# Reading a minibinder's interface with a periplasmic heavy metal sensor

The target is a periplasmic heavy metal sensor from Acidobacteriaceae.

Target sequence: MTGNSTASGSSSGSGVQFGPPRRWWDDKSAMKTVGISSEQKKNMDAIFDANKPAILSSYQSFLKEQSKLSAISKNSQADKASLFAQIDAVNQARASLQKTVAQMYLEIRQVMSSQQIEKLEKLQ

Starting minibinder: SEARRLKERIRRRYEGKNLSYEEAKKALMDEFIEHIPAGKPLTEEVVDAITEGVIEGASGRSIREAAAEVSAEMRKLAKLEERRRRQ

The predicted pose of the binder on its target:
């Protein structure tokens, strides 16, 4: 199995820029540099709030599937089909977690102007 | 330590804020969710750092009760992840 943590934020090879891993729009320095208005920050906070349940749920599912794979790997009676099916389940859960995180950051970017996005990218 | 730095960042975020019970629950959940995209493992040490950061940073009558409720849920997840890694 590749990857031993969540697939969010660390996927530098995916070609999609998610931005900083934290609520960067809540940092006064970043807000001033990018030019985020208080209204934009309020909208970004609302987007974060709306996406929290999906991110938490997909994280819980990912941890659960990893735990199942660990249990199968220690079971001397586990057959090949069960092991391969659980590896697939883990990878599907990892992808779902990546998608819920990416969904939130894409929605955050939609609040921004192109000039603001360019400034954010320079902060990286 | 990394946990100490996390706790201090969170403490400063809430410094000077007076939080109701519901606001404290939201603050704790926000910090936990923010940690997930960072790609770092959720450990009991991280749960403690987040919980202590909010409790030490903010003011409010019911912060400890709110913190206990939210952190108990997150600690279940941290224990599951730690068992997977050890086993």
């Amino acid at each position: 199995m590749t990857g031993n943590s969540t697939a969010s934020g660390s996927s530098s090879g995916s070609g999609v820029q998610f931005g900083p891993p934290r609520r960067w729009w809540d940092d006064k320095s970043a807000m001033k540099t990018v030019g985020i208005s208080s209204e934009q920050k309020k909208n970004m906070d609302a987007i974060f709030d709306a996406n929290k349940p999906a991110i938490l749920s997909s994280y819980q599912s990912f941890l659960k599937e990893q735990s199942k794979l660990s249990a199968i790997s220690k079971n001397s009676q586990a057959d090949k089909a069960s092991l391969f099916a659980q590896i697939d389940a883990v990878n599907q859960a990892r992808a779902s977690l990546q998608k819920t995180v990416a969904q939130m950051y894409l929605e955050i970017r939609q609040v921004m102007s192109s000039q603001q996005i360019e400034k954010l990218e320079k902060l990286q | 330590s990394e946990a100490r730095r996390l706790k201090e960042r969170i403490r400063r975020r809430y410094e000077g804020k007076n939080l109701s019970y519901e606001e404290a629950k939201k603050a704790l959940m926000d910090e936990f969710i923010e940690h997930i995209p960072a790609g770092k493992p959720l450990t009991e040490e991280v749960v403690d750092a987040i919980t202590e950061g909010v409790i030490e940073g903010a003011s409010g009558r019911s912060i400890r009760e709110a913190a206990a409720e939210v952190s108990a849920e997150m600690r279940k997840l941290a224990k599951l992840e730690e068992r997977r890694r050890r086993q």

Every structure and every effect on binding described here comes from computation, not from experiment.

## The second helix and its neighbors

The binder's Asp30 forms salt bridges with target Arg23 and Lys52 and rests against Phe48, while binder Glu31 also pairs with Arg23. Where does a variant with Asp30 to Thr and Glu31 to Leu land relative to the starting design?

Far below it in predicted binding. No reliable bound arrangement emerges, so there are no new contacts to inspect. Removing two acids from beside a basic patch is a plausible cause.

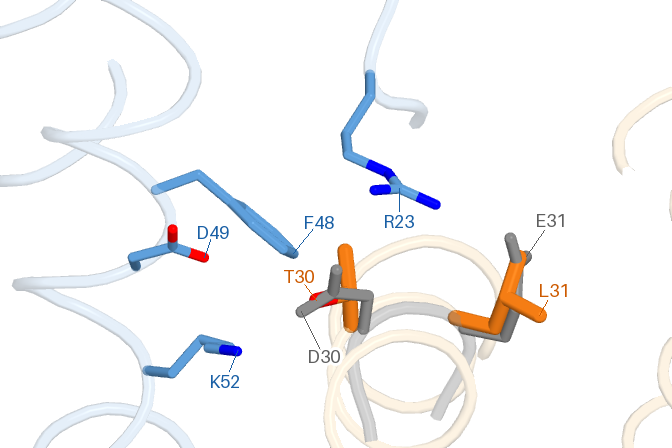
Asp30 to Thr and Glu31 to Leu, overlaid on the earlier pose near target Arg23 and Lys52, with old side chains gray, new ones orange and target residues blue. Dashes in these pictures mark polar contacts in a single prediction; the text goes by what most predictions agree on, which may be fewer bonds.

Binder Pro37 touches target Val101 and makes a backbone hydrogen bond to Ser8; binder Leu77 lies against target Tyr59, Gln60 and Leu63. Would you expect Pro37 to Thr with Leu77 to Trp to improve, impair or maintain binding?

The pair is predicted to maintain it, and is not kept. Thr37 reaches target Ile55, Val101 and Met104, but Trp77 misses Tyr59. Gains and losses may cancel.

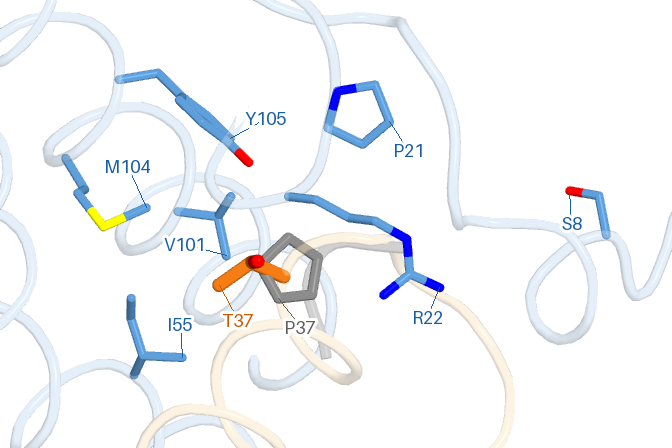
Pro37 to Thr beside target Ile55, Val101 and Met104.

Binder Ile33 nestles among target Phe48, Lys52, Ile55 and Leu56, one turn from the salt bridges of binder Asp30. Is Asp30 to Ala with Ile33 to Glu likely to strengthen binding?

No, predicted binding is far weaker, and the binder cannot be placed with confidence. Putting a charge in a greasy site is probably costly, though losing the aspartate may matter too.

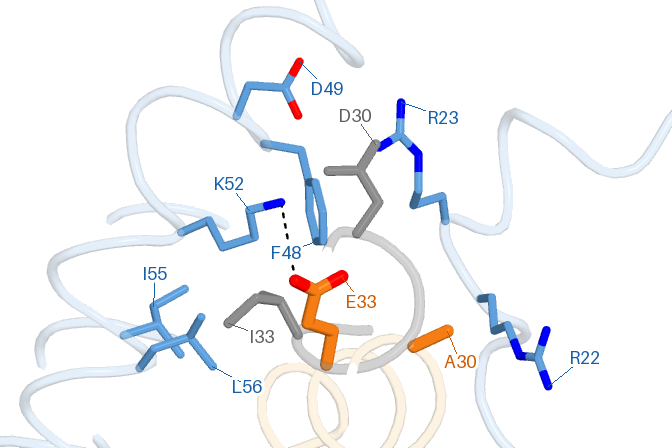
Ile33 to Glu and Asp30 to Ala among target Arg23, Phe48, Lys52 and Leu56.

Arg13, in the binder's first helix, pairs with target Asp26, and binder Leu42, in a loop, touches target Tyr59. Where does Arg13 to Glu with Leu42 to Tyr land?

Far below the starting design in the prediction, again without a dependable pose. Glu13 might repel target Asp26, or the larger Tyr42 might fit poorly.

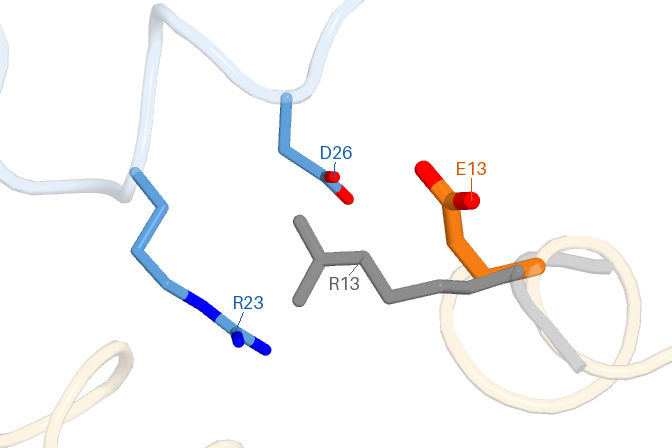
Arg13 to Glu, overlaid on the earlier pose near target Arg23 and Asp26.

Return to binder Pro37, beside target Ser8 and Val101. Does Pro37 to Met improve, impair or maintain binding when joined by Ile63 to Val, at a position with no lasting target contact?

It is predicted to improve binding, and both edits enter the best design so far. Met37 touches target Arg22, Phe48, Ile55, Val101 and Met104, while Val63 stays out of contact. A long, flexible side chain filling a largely hydrophobic patch is the likely reason, although neither edit is tested alone.

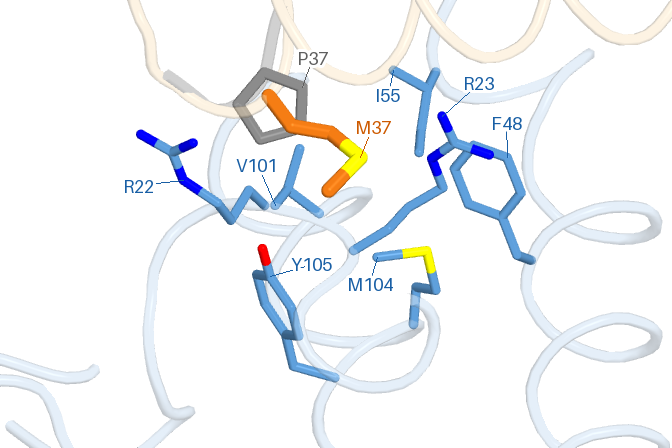
Pro37 to Met among target Arg22, Phe48, Ile55, Val101 and Met104.

## Around target Arg23, Phe48 and Lys52

Binder Asp30 still bridges target Arg23 and Lys52, and binder Leu42 still meets target Tyr59. Is enlarging both, Asp30 to Glu and Leu42 to Trp, likely to strengthen binding?

No, it is computed to weaken binding greatly, leaving no trustworthy pose. Charge is unchanged, which suggests that size matters at one or both positions.

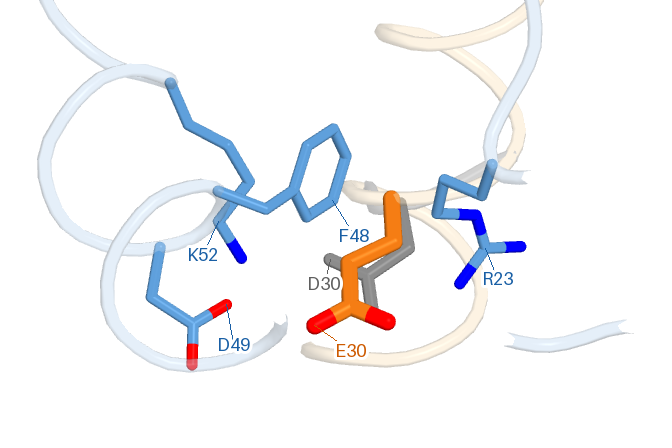
Asp30 to Glu, overlaid on the earlier pose near target Arg23, Phe48 and Lys52.

Now take the same bridging residue from Asp30 to Tyr, and add Arg9 to Lys, where the binder currently has no steady contact. Where does this variant land relative to the best design so far?

Far below it, by prediction. The binder shifts, Tyr30 meets target Trp25, and the salt bridges from binder positions 13, 30 and 31 disappear. The ring probably cannot fit where the aspartate sits.

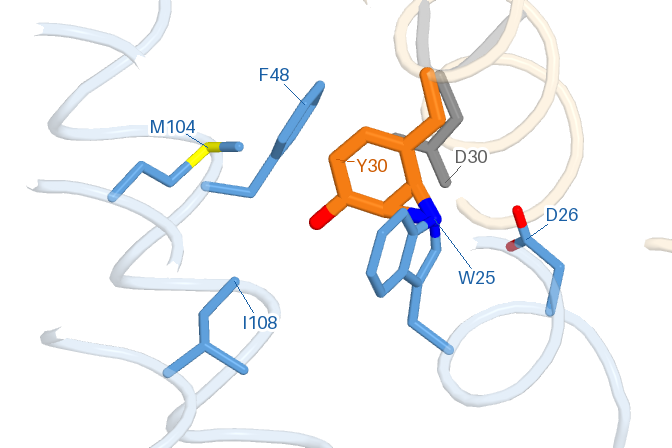
Asp30 to Tyr near target Trp25 and Phe48, with the old binder overlaid on the new pose.

Binder Glu34 lies against target Arg22 and Arg23, holding the latter by a salt bridge and a hydrogen bond to its backbone. Binder Ile33 occupies the site by target Phe48 and Ile55. Should Ile33 to Leu with Glu34 to Ser improve, impair or maintain binding?

The prediction is a large impairment. In a shifted pose, Leu33 loses target Ile55 and Ser34 keeps only Arg22. Serine seems too short to hold Arg23, but the leucine may share the blame.

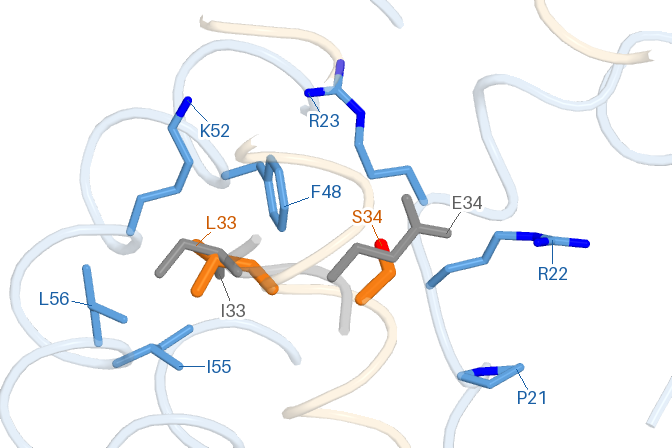
Ile33 to Leu and Glu34 to Ser near target Arg22, Arg23, Phe48 and Ile55.

Suppose Ile33 to Leu, in that same hydrophobic site, comes instead with Glu65 to Asp, at a position off the interface. Is stronger binding likely?

No, modelled binding is again far weaker. Leu33 now loses target Leu56, binder Glu34 and Met37 lose some packing against the target's arginines, and binder Arg13 loses its salt bridge. With both leucine variants faring badly, the site appears to prefer isoleucine's branching, though Asp65 cannot be excluded.

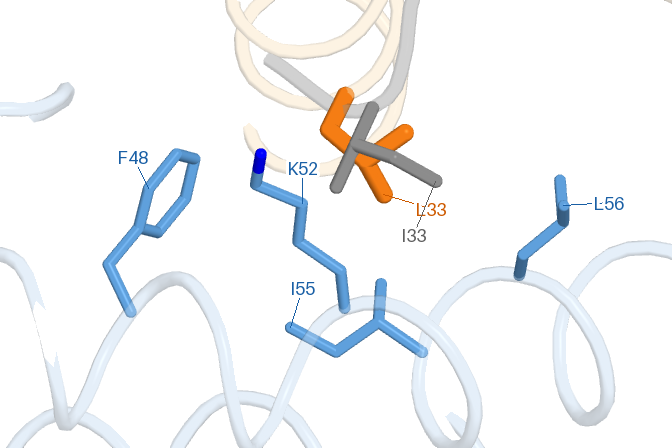
Ile33 to Leu among target Phe48, Lys52, Ile55 and Leu56.

Binder Glu31 pairs with target Arg23, and binder Met37 spreads across the patch around target Val101. Where does Glu31 to Asp with Met37 to Ile land?

On par in predicted binding, so the best design so far stands. Asp31 keeps the salt bridge, while Ile37 touches only target Ile55 and Val101. Covering that part of the patch may be enough.

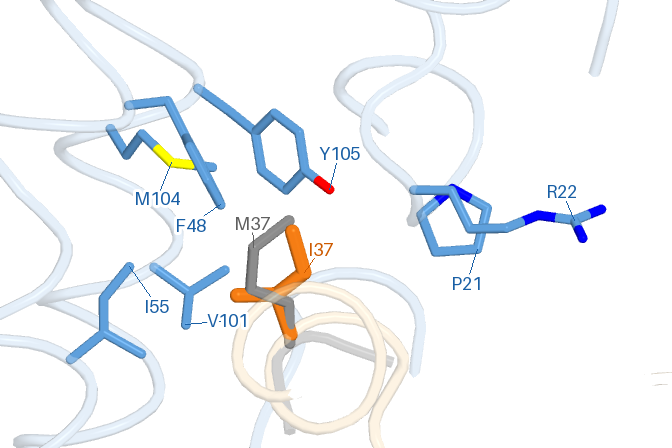
Met37 to Ile near target Ile55, Val101 and Met104.

Binder Lys26 forms a salt bridge with target Asp49, while binder Glu34 grips target Arg23. Will Lys26 to Asp with Glu34 to Ala improve, impair or maintain binding?

They are expected to impair it. The binder's new Asp26 finds no steady partner, and Ala34 touches only target Arg22. Losing either charge pair could explain the decline.

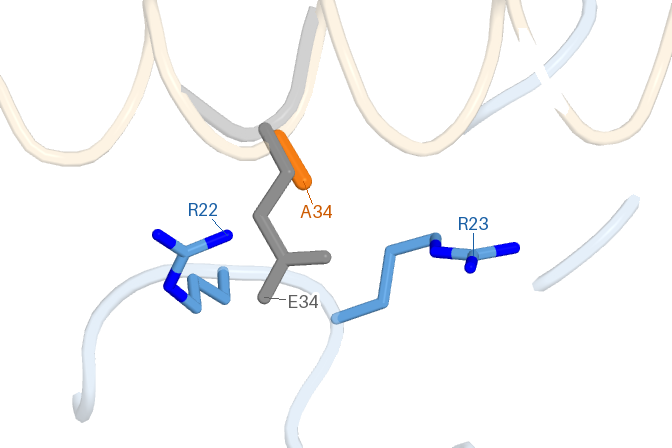
Glu34 to Ala beside target Arg22 and Arg23.

Asp30 to Asn removes the binder's charge between target Arg23 and Lys52, and Arg9 to Ile changes a residue without a stable contact. Is this pair likely to strengthen binding?

No, it is predicted to be neutral, and is not carried forward. Asn30 still rests on target Arg23 and Phe48 and hydrogen-bonds to Lys52. Binder Arg13 loses its salt bridge, while Glu34 gains one with target Arg22. Aspartate's shape and polarity may therefore matter more than its charge.

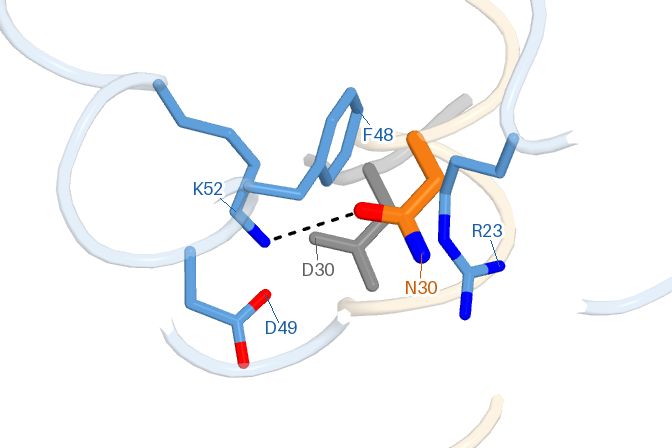
Asp30 to Asn among target Arg23, Phe48, Asp49 and Lys52.

Consider an amide at another contact with target Arg23, Glu34 to Asn, along with Leu42 to Met against target Tyr59. Where does this variant land?

Below the best design so far, as computed. Met42 keeps its contact, and Asn34 keeps the packing and the hydrogen bond, but the salt bridges from binder positions 13, 31 and 34 are gone. Position 34 probably benefits from glutamate's charge and reach.

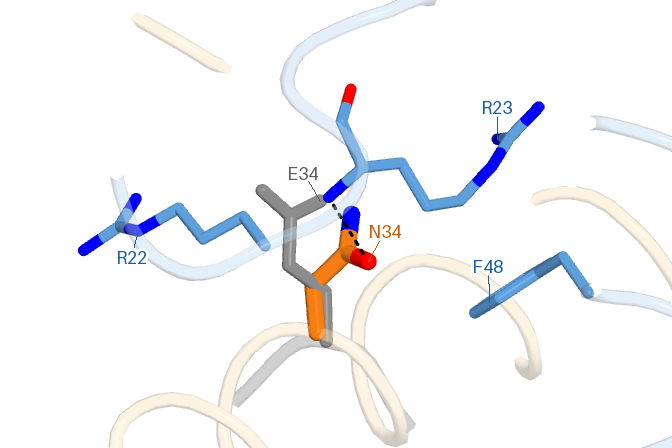
Glu34 to Asn near target Arg22, Arg23 and Phe48.

Next, Asp30 to Glu lengthens the acid between target Arg23 and Lys52, and Arg83 to Asp reverses a binder charge with no consistent target partner. Is binding improved, impaired or maintained?

Greatly impaired, according to the prediction. Yet Glu30 keeps the aspartate's contacts, and the lost salt bridge from binder Arg13 is also absent in the neutral Asn30 variant. The contacts do not explain a drop this large.

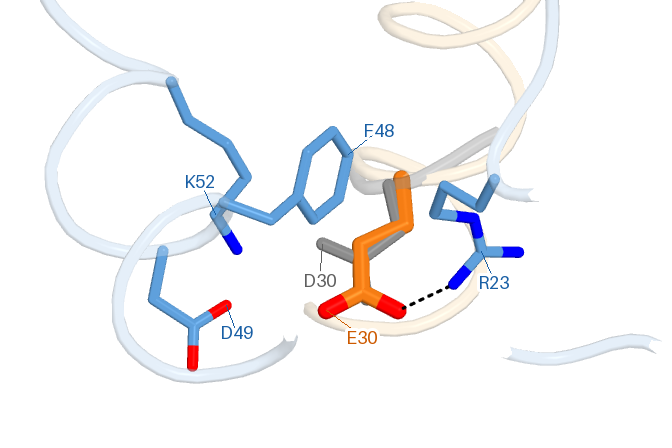
Asp30 to Glu among target Arg23, Phe48, Asp49 and Lys52.

Binder Asp30 and Glu31 both pair with target Arg23. Is Asp30 to Val with Glu31 to Asp likely to strengthen binding?

No, predicted binding falls sharply. The binder moves, Val30 settles against target Trp25 and Phe48, and Asp31 only grazes Arg23. Since Asp31 is tolerated in an earlier variant, suspicion falls on valine, whose side chain cannot hydrogen-bond to target Lys52.

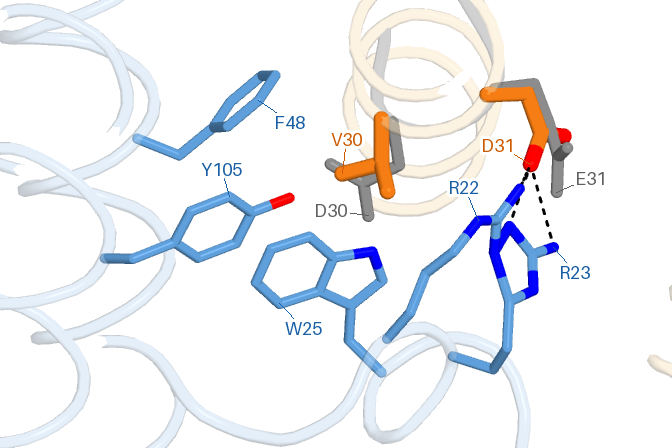
Asp30 to Val and Glu31 to Asp near target Arg23, Trp25 and Phe48, with the old binder overlaid on the new pose.

## The periphery and the fourth helix

Neither Ala3 nor His35 of the binder makes lasting contact with the target. Where does Ala3 to Leu with His35 to Gln land relative to the best design so far?

Above it in predicted binding, and both edits are kept. The new residues make no steady contact either, so the interface offers no explanation. An effect on the binder's own helices is possible.

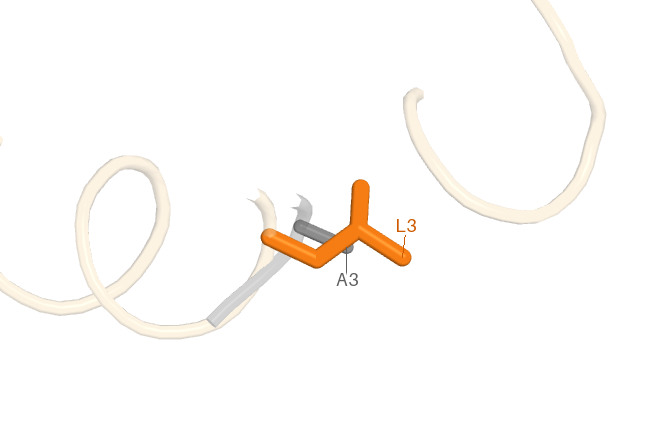
Ala3 to Leu, with no target residue near enough to be drawn.

Binder Lys40 sits in a loop without a regular partner, while Arg84, in the fourth helix, touches and hydrogen-bonds to target Gln66. Would Lys40 to Tyr with Arg84 to Asn improve, impair or maintain binding?

They are predicted to improve it, and both are carried forward. Tyr40 leans on target Arg22, and Asn84 hydrogen-bonds to target Gln66, Ser67 and the backbone of Leu63. Binder Glu81 also gains contacts with target Tyr59 and Leu63. Aromatic rings pack well against arginine and a short amide suits nearby polar groups, so either edit may contribute.

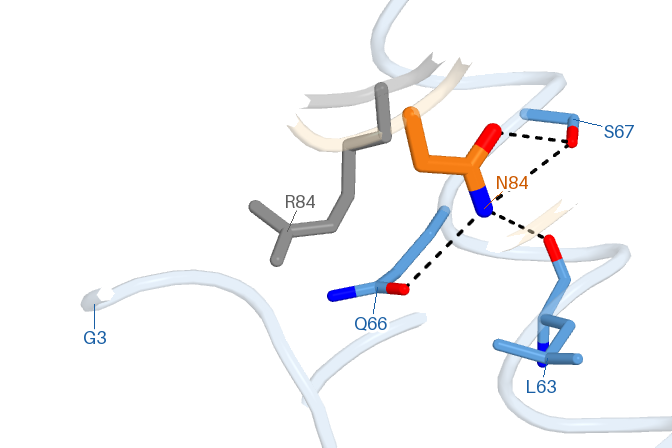
Arg84 to Asn near target Leu63, Gln66 and Ser67.

Binder Glu81 now hydrogen-bonds to target Tyr59 and touches Leu63, and binder Lys26 still pairs with target Asp49. Is Lys26 to Leu with Glu81 to Gln likely to strengthen binding?

No, it is expected to weaken it. Gln81 preserves both contacts, but Leu26 merely brushes target Lys52, and the pose changes. The missing salt bridge is the likelier cause, consistent with the earlier variant lacking Lys26.

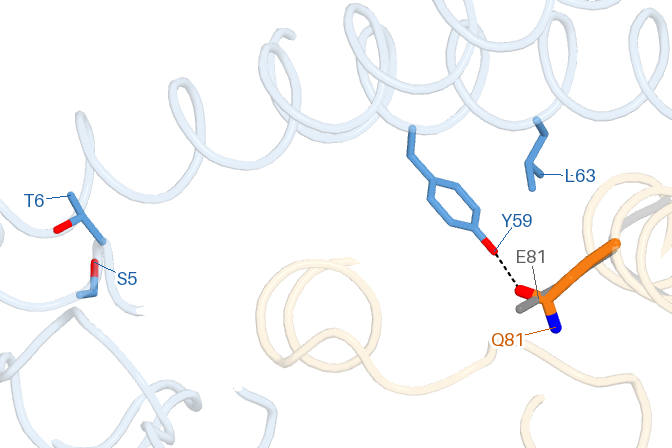
Glu81 to Gln beside target Tyr59 and Leu63.

Binder Leu77 covers target Tyr59, Gln60 and Leu63, whereas binder Arg85 scarcely reaches target Thr2. Where does Leu77 to Ala with Arg85 to Lys land?

Far below the best design so far in modelled binding. Ala77 hardly meets target Leu63, and binder Leu80 loses its contact there. New backbone hydrogen bonds, including one from Lys85 to target Lys74, apparently cannot replace the hydrophobic packing.

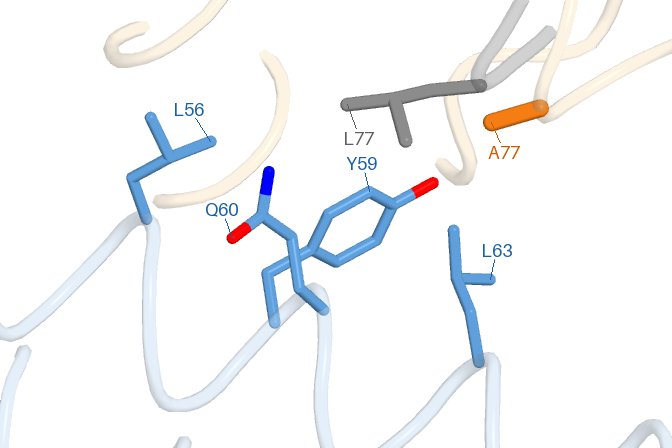
Leu77 to Ala near target Tyr59, Gln60 and Leu63.

## The interface as a whole

The best design overall carries Ala3 to Leu, His35 to Gln, Pro37 to Met, Lys40 to Tyr, Ile63 to Val and Arg84 to Asn, and is predicted to bind far better than the start.

Final sequence: SELRRLKERIRRRYEGKNLSYEEAKKALMDEFIEQIMAGYPLTEEVVDAITEGVIEGASGRSVREAAAEVSAEMRKLAKLEERNRRQ

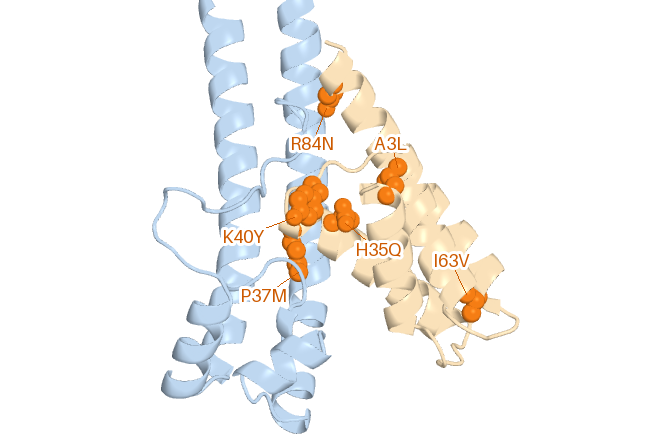
The final complex, with the target pale blue, the binder pale orange and the changed side chains as orange spheres.

So what does this target want from a binder? Because the edits come in pairs, each preference is an inference. On the binder's second helix, the predictions favor a hydrophobic center: isoleucine at 33 against target Phe48, Ile55 and Leu56, and methionine or perhaps isoleucine at 37 against target Val101. Around it they favor glutamate at 34 and an acid at 31 for target Arg23, aspartate or asparagine at 30 for target Lys52, and lysine at 26 for target Asp49.

Elsewhere, they favor leucine at binder position 77 against target Tyr59 and Leu63, and the combination of tyrosine at 40 and asparagine at 84, facing target Arg22 and Gln66 respectively. They argue against longer, nonpolar or beta-branched residues at binder position 30, a charge or even leucine at 33, short neutral residues at 34, and trimming the side chain at 77.